User: The target is a CBS domain-containing protein from the Terrabacteria group.

Target sequence: MKIREIMTTELVTVPSSATVMEAARLMRDADIGDVLIQDADQLTGILTDRDIAVRAVAEGLDCASTRVGDIMTRDLFTGMPDWDVDNASDLMAEEQIRRLPIVENGQLVGIISLGDLAVDAEPVEEGVACDALGEISKPAMPRIGAVRR

Starting minibinder: SLEAIEAVVEEGRELIDQPEEFHEEEAEQLDAILEALEEGEITSPRAQSLYNQAKGLKFYVELRIRRAAARRARRRQ

This is the structural model for those sequences.
């Protein structure tokens, strides 16, 4: 089975100039723990709900004026649509990656998550990112993907 | 140059579907690309994207090498 067969192709991205609040709202509305950043049609980074809590809220930053580019992770893993799903799942587990952006011919074409691979059902009722506007909930996930590096 | 690095990433992408030819030489080549990108300044969206693609490909290559070695070890048991 190839990644292209199970990847999500409706992507939620923002430019690095978007605010942290906008990113948090996208996470809430799409029920995802991260958003991808694209600049000049290139995938340039990722920002997670944990990043918002640790890099913005804990630092007292104003999420309405702080830009995602100021706190995003630029050094991330990307996969390709022709990768085997089992290999991709193992790589994600080894590198503690919860979401893997998929790039083809230099273009972002999809994303996969551990949920798409049916890895587990973590408690998500009180995710951290859903309270980025001042309500910090308890940690909902045992590990955070690319951002822990 | 970014064009040369992009060509190597695309070449590596085309080779991942060739299981018998997927070997340690490709992993070494990807390591060299990553080192060159790190020594250069990653200042553009294109350079950042190429770095991340090369890194992803390198780790995937290394995983496949390890899985092939594990399969060979199981055959001896």
């Amino acid at each position: 089975m190839k990644i292209r067969e199970i990847m999500t192709t409706e992507l939620v991205t923002v430019p690095s100039s978007a605010t942290v609040m906008e990113a948090a709202r996208l996470m809430r509305d799409a029920d995802i723990g991260d958003v991808l950043i694209q600049d000049a049609d290139q995938l340039t980074g990722i920002l997670t709900d944990r990043d918002i809590a640790v890099r913005a809220v804990a630092e007292g930053l104003d999420c309405a004026s702080t830009r995602v580019g100021d706190i995003m992770t630029r050094d991330l893993f990307t996969g390709m649509p022709d990768w085997d799903v089992d290999n991709a799942s193992d790589l994600m587990a080894e590198e503690q990656i919860r979401r893997l952006p998929i790039v083809e011919n230099g273009q972002l074409v999809g994303i996969i998550s551990l949920g798409d691979l049916a890895v587990d059902a973590e408690p998500v009722e009180e995710g951290v990112a859903c309270d980025a506007l001042g309500e910090i909930s308890k940690p909902a996930m045992p590990r955070i993907g690319a951002v822990r590096r | 140059s970014l064009e040369a690095i992009e060509a190597v990433v695309e070449e590596g992408r085309e080779l991942i579907d060739q299981p018998e030819e997927f070997h340690e030489e490709e992993a070494e080549q990807l390591d060299a690309i990553l080192e060159a990108l790190e020594e250069g300044e990653i200042t553009s969206p294109r350079a950042q994207s190429l770095y991340n693609q090369a890194k992803g490909l390198k780790f995937y290559v290394e995983l496949r090498i390890r899985r092939a070695a594990a399969r060979r070890a199981r055959r001896r048991q």

Expert: All structures and outcomes here come from prediction, with no experimental check.

User: What does Asp17Asn/Tyr51Ala/Leu63Tyr do to the binder?

Expert: Predicted binding is reduced. On binder helix 3, Leu63 packs against target Asn87, Asp90 and Leu91. Tyrosine hydrogen-bonds to Asp90 and reaches Glu94 but leaves Leu91, possibly a poor trade of hydrophobic packing. The other two positions only graze the target.

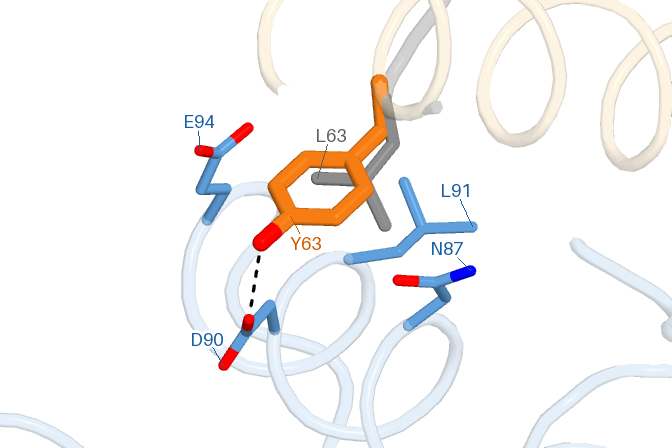
Leu63Tyr near target Asn87, Asp90, Leu91 and Glu94, with the old side chain gray, the new orange and the target blue. These views use one predicted model apiece and draw its polar contacts as dashes; only those that persist from model to model count as bonds in the text.

User: And Gly56Gln/Arg64Lys/Arg66Ser?

Expert: Computed binding goes down sharply, and no reliable pose emerges. Binder Gly56 lies close to target Phe77, Thr78 and Trp83, where glutamine may not fit. Serine also cannot reproduce Arg66's salt bridge to target Glu94.

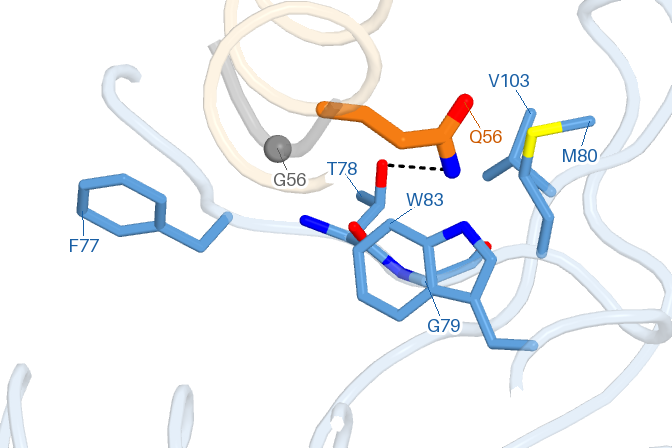
Gly56Gln beside target Phe77, Thr78 and Trp83.

User: How about Glu10Asp/Tyr51Phe/Gln53Phe?

Expert: This mutant comes out far behind in the prediction, its placement uncertain. Of these binder residues, only Gln53 packs against the target, at Val103, and a rigid ring may suit that spot poorly.

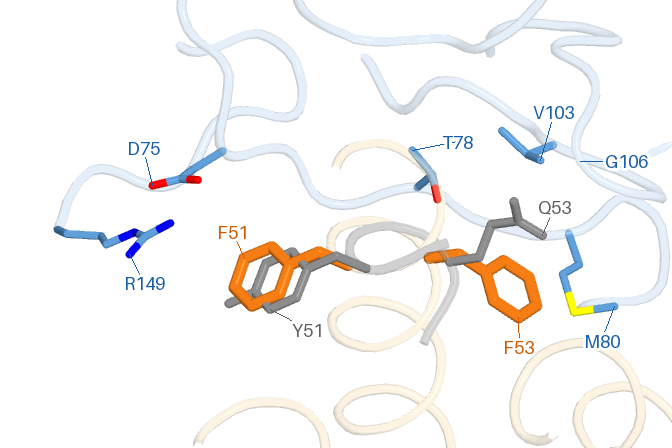
Gln53Phe and Tyr51Phe with target Asp75, Thr78 and Val103.

User: What happens with Pro45Ala/Tyr60Pro/Arg66Phe?

Expert: Predicted affinity falls steeply, with no dependable binding arrangement. Binder Pro45 normally rests on target Asp39, Ala40, Gln42 and Thr44, while Tyr60 packs against target Trp83 and Asn87 and hydrogen-bonds to the Asp84 backbone. Proline at 60 removes that ring and may distort helix 3, and Arg66's charge goes too.

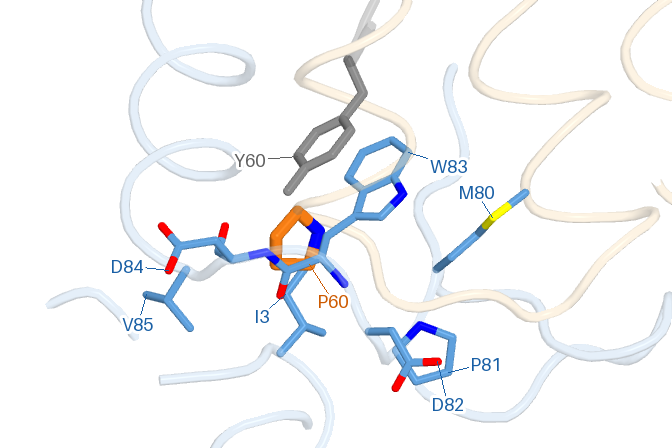
Tyr60Pro laid onto the earlier pose, near target Trp83 and Asp84.

User: And Gln48His/Lys55Ile/Arg66His?

Expert: It is expected to hurt badly, and the pose is unresolved. The mutations remove the binder lysine and arginine that pair with target Asp75 and Glu94, a plausible cause. They also replace Gln48, which hydrogen-bonds to the backbone of target Arg74.

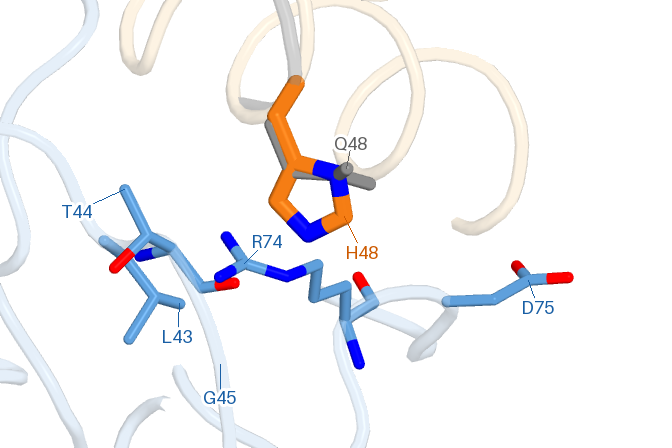
Gln48His laid onto the earlier pose, near target Thr44, Arg74 and Asp75.

User: What about Gln48Arg/Leu63Ile/Arg67Lys?

Expert: Predicted binding is improved, making this the running best. Binder Arg48 keeps glutamine's contacts with target Thr44 and Arg74, and Ile63 keeps leucine's packing. Lys67 still hydrogen-bonds to target Asn87 and pairs with Asp90. Such similar contacts leave the gain unexplained, though extra positive charge may suit this acidic surface.

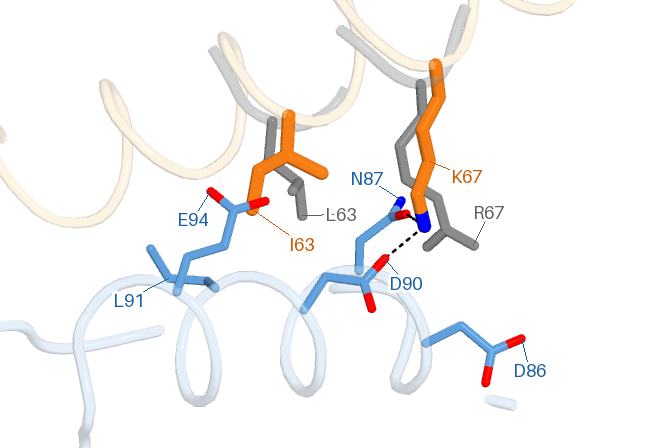
Leu63Ile and Arg67Lys with target Asn87, Asp90 and Leu91.

User: What does Phe59His do on top of that?

Expert: Computed binding goes up, so the mutation is carried forward. On helix 3, binder Phe59 packs against target Phe77, Leu91 and Glu95. Histidine leaves Phe77 but keeps the others and hydrogen-bonds to Glu94 and Glu95, suggesting that a polar ring better suits this partly acidic patch. Elsewhere, binder Asp17 gains contact with target Asn105, and binder Arg46 with target Gln42.

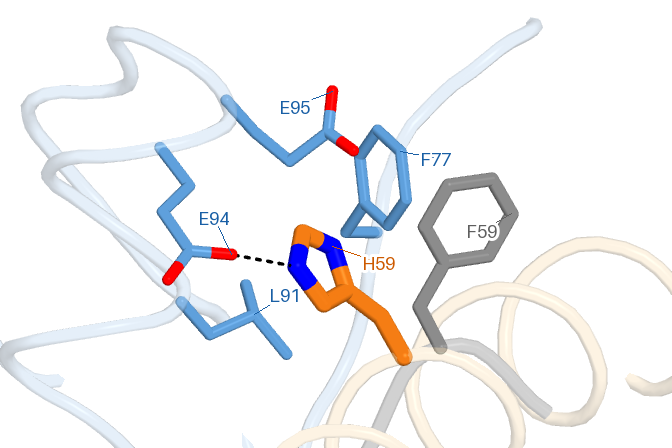
Phe59His among target Phe77, Leu91, Glu94 and Glu95.

User: And Gly12Ala?

Expert: Predicted affinity falls. Neither residue at this helix 1 position holds a target contact, yet the new contacts of binder Asp17 and Arg46 disappear. The added methyl may shift the binder's helices.

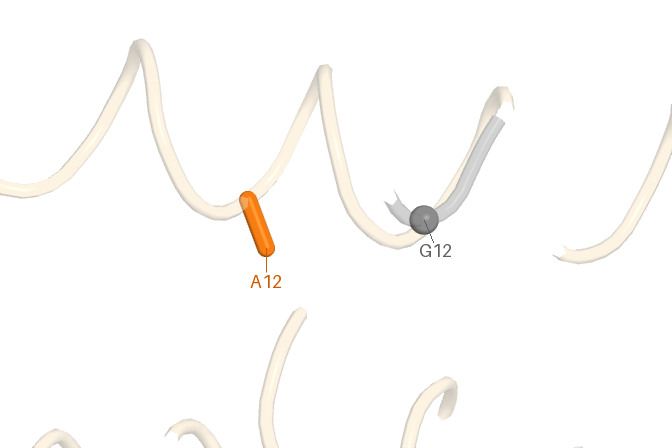
Gly12Ala, with the old binder laid onto the new pose and no target residue nearby.

User: How does Gln53Thr/Lys55Phe/Arg64Ser fare?

Expert: It lands far behind the running best in the prediction. Binder Thr53 loses glutamine's packing and backbone hydrogen bond with target Val103, while Phe55 packs against target Phe77 and Glu95. The pose shifts, bringing binder Glu25 near the like-charged target Asp82, which may add to the cost.

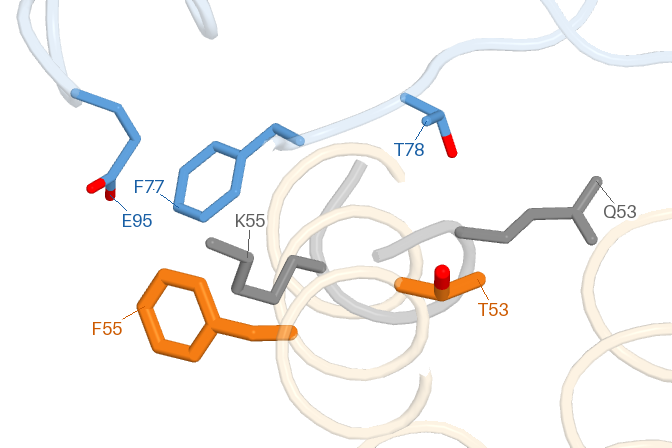
Lys55Phe and Gln53Thr near target Phe77, Thr78 and Glu95, with the old binder laid onto the new pose.

User: What about Gly56Ala/Leu57Lys/Arg66Gln?

Expert: Predicted binding is greatly reduced. Binder Ala56 now presses on target Phe77, Lys57 gives up leucine's hydrophobic packing on target Trp83, and Gln66 loses the salt bridge to target Glu94. Any of these could contribute.

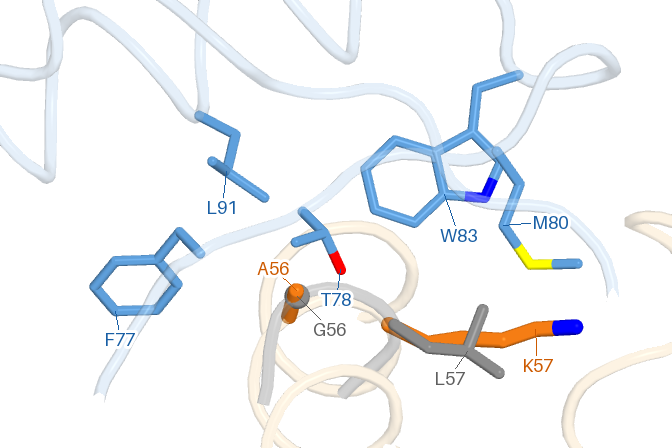
Gly56Ala and Leu57Lys near target Phe77, Met80 and Trp83.

User: And Arg13Gln/Glu41Gly/Arg76Ser?

Expert: This is expected to help, and it becomes the running best. On binder helix 1, Arg13 skims target Gly106, and glutamine skims Asn105 as well. Binder positions 41, in a loop, and 76, at the end of helix 3, make no lasting target contact. The contacts don't account for the gain.

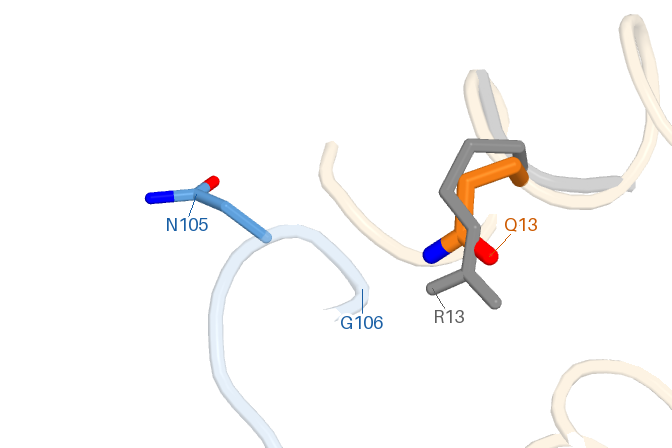
Arg13Gln beside target Asn105 and Gly106.

User: What happens with Arg46Ile/Leu57Pro/His59Leu?

Expert: Computed binding goes down. Binder Leu59 still packs against target Leu91 and Glu95 but cannot make histidine's hydrogen bonds to the glutamates. Ile46 and Pro57 keep their target partners, Gln42 and Trp83, although proline may strain the helix.

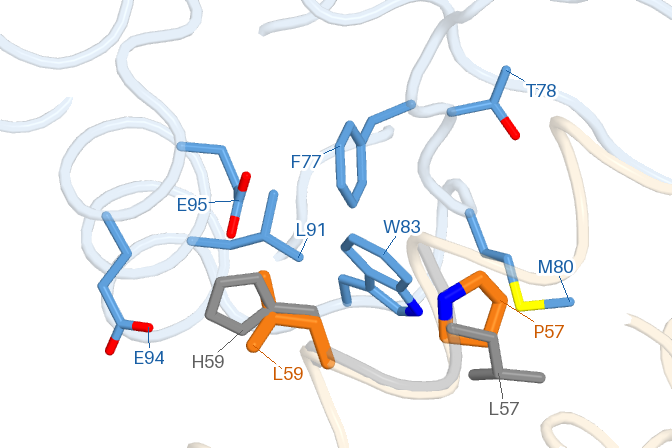
His59Leu and Leu57Pro with target Trp83, Leu91, Glu94 and Glu95.

User: How about Leu34Ile/Ala70Glu/Arg71Glu?

Expert: Predicted binding is essentially unchanged, so the running best stays. These positions, on binder helices 2 and 3, lie off the interface. Target Asp75 swaps its salt bridge from binder Lys55 to Arg48, perhaps an even exchange.

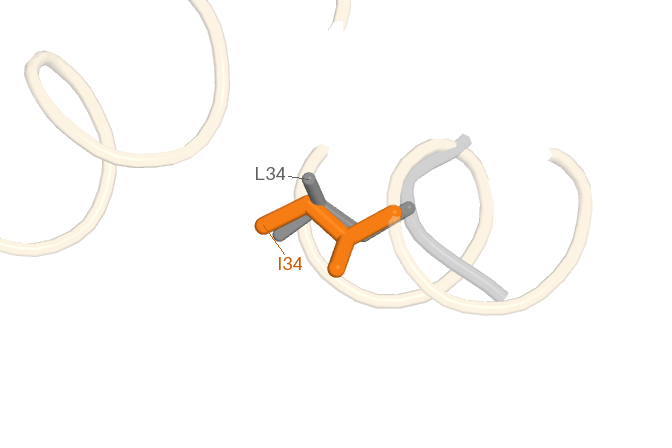
Leu34Ile, with no target residue nearby.

User: And Lys55Met/Arg66Tyr/Lys67Tyr?

Expert: Predicted affinity drops a long way. These binder positions lose their salt bridges to target Asp75, Glu94 and Asp90, respectively. Met55 and Tyr67 still pack against the target and binder Arg48 picks up Asp75, but that apparently cannot replace the lost charges.

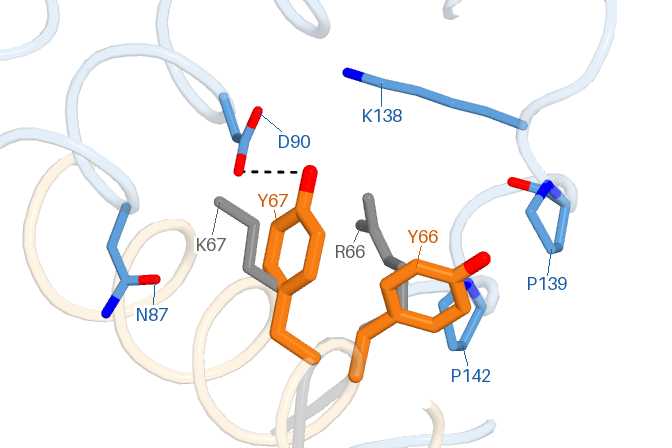
Lys67Tyr and Arg66Tyr near target Asn87 and Asp90, with the old binder laid onto the new pose.

User: What does Gly12Ala do now that the binder has Gln13?

Expert: It again comes out behind in the prediction. Alanine makes no stable target contact. Binder Gln13 gains target Met80 and Trp83, but binder Asp17 leaves target Asn105 and approaches the like-charged Asp82, suggesting an unfavorable shift of helix 1.

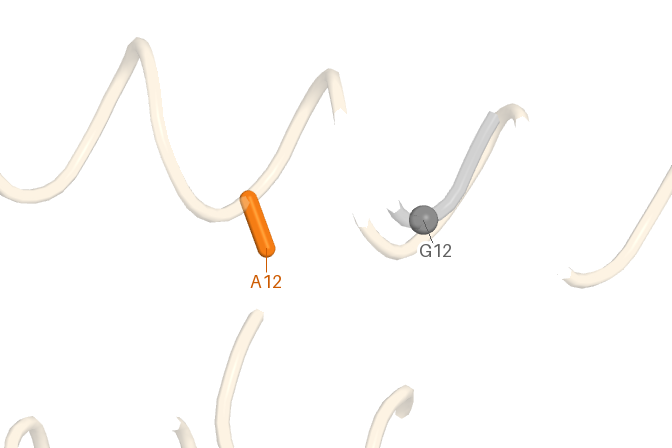
Gly12Ala, with the old binder laid onto the new pose and no target residue in range.

User: And Glu10Arg?

Expert: Computed binding stays about level, and the mutation is not kept. Neither side chain at this helix 1 position engages the target, which probably explains why reversing the charge is tolerated.

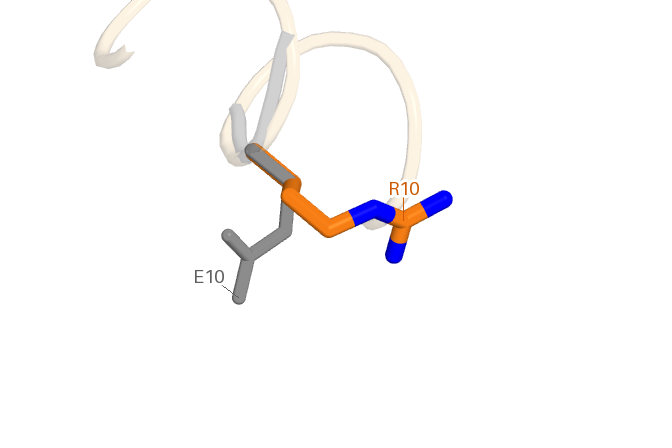
Glu10Arg, with no target residue close by.

User: What about Ile16Val?

Expert: It is expected to hurt. On helix 1, binder Ile16 packs against target Met80, whereas the shorter valine only brushes Trp83. Binder Leu57 also loses target Trp83, so isoleucine's extra carbon may support this whole hydrophobic patch.

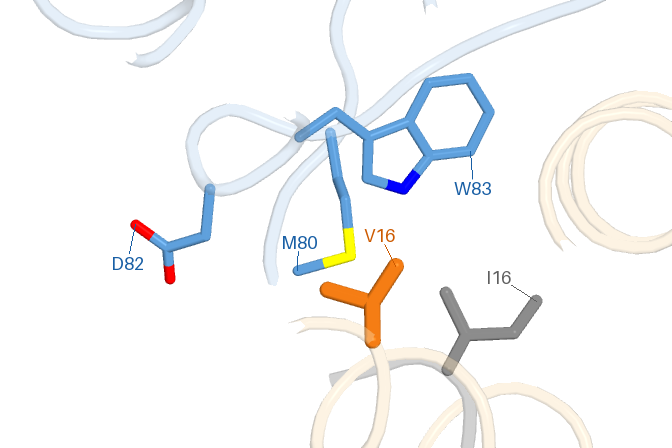
Ile16Val near target Met80 and Trp83, with the old binder laid onto the new pose.

User: Which design is best overall?

Expert: The one carrying Arg13Gln/Glu41Gly/Gln48Arg/Phe59His/Leu63Ile/Arg67Lys/Arg76Ser. Its predicted binding is far above the starting design's, and its interface is modelled with confidence.

Final sequence: SLEAIEAVVEEGQELIDQPEEFHEEEAEQLDAILEALEEGGITSPRARSLYNQAKGLKHYVEIRIRKAAARRARRSQ

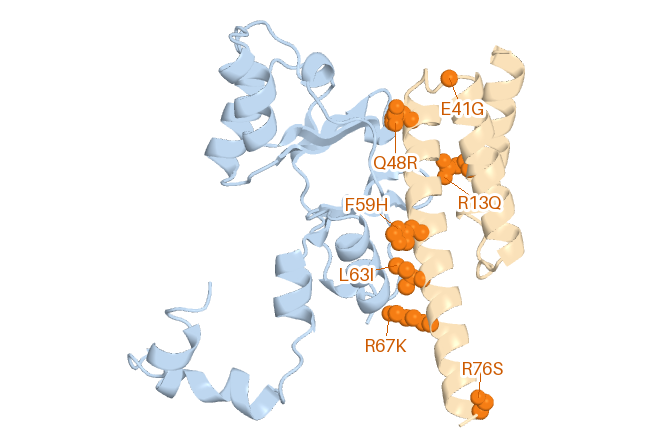
The final complex, with the target pale blue, the binder pale orange and the changed side chains as orange spheres.

User: So what does this target want from a binder?

Expert: The predictions favor an interface carried by binder helix 3, with positive side chains at 55, 66 and 67 facing target Asp75, Glu94 and Asp90. Histidine at binder position 59, hydrogen-bonding to target Glu94 and Glu95, is the one gain traced to a single mutation.

They also favor hydrophobic packing from binder Ile16, Leu57, Tyr60 and Ile63 across target Met80, Trp83 and Leu91. At the other end of the interface, the best design sets Pro45, Arg48, Ser49, Asn52 and Gln53 against the target's strands and loops, with the polar ones supplying hydrogen bonds.

In the binder, the predictions argue against alanine at 12 and valine at 16. They also disfavor enlarging Gly56, replacing Gln53, putting proline in the middle of helix 3 and removing the salt-bridging charges, though that evidence comes only from combined mutations.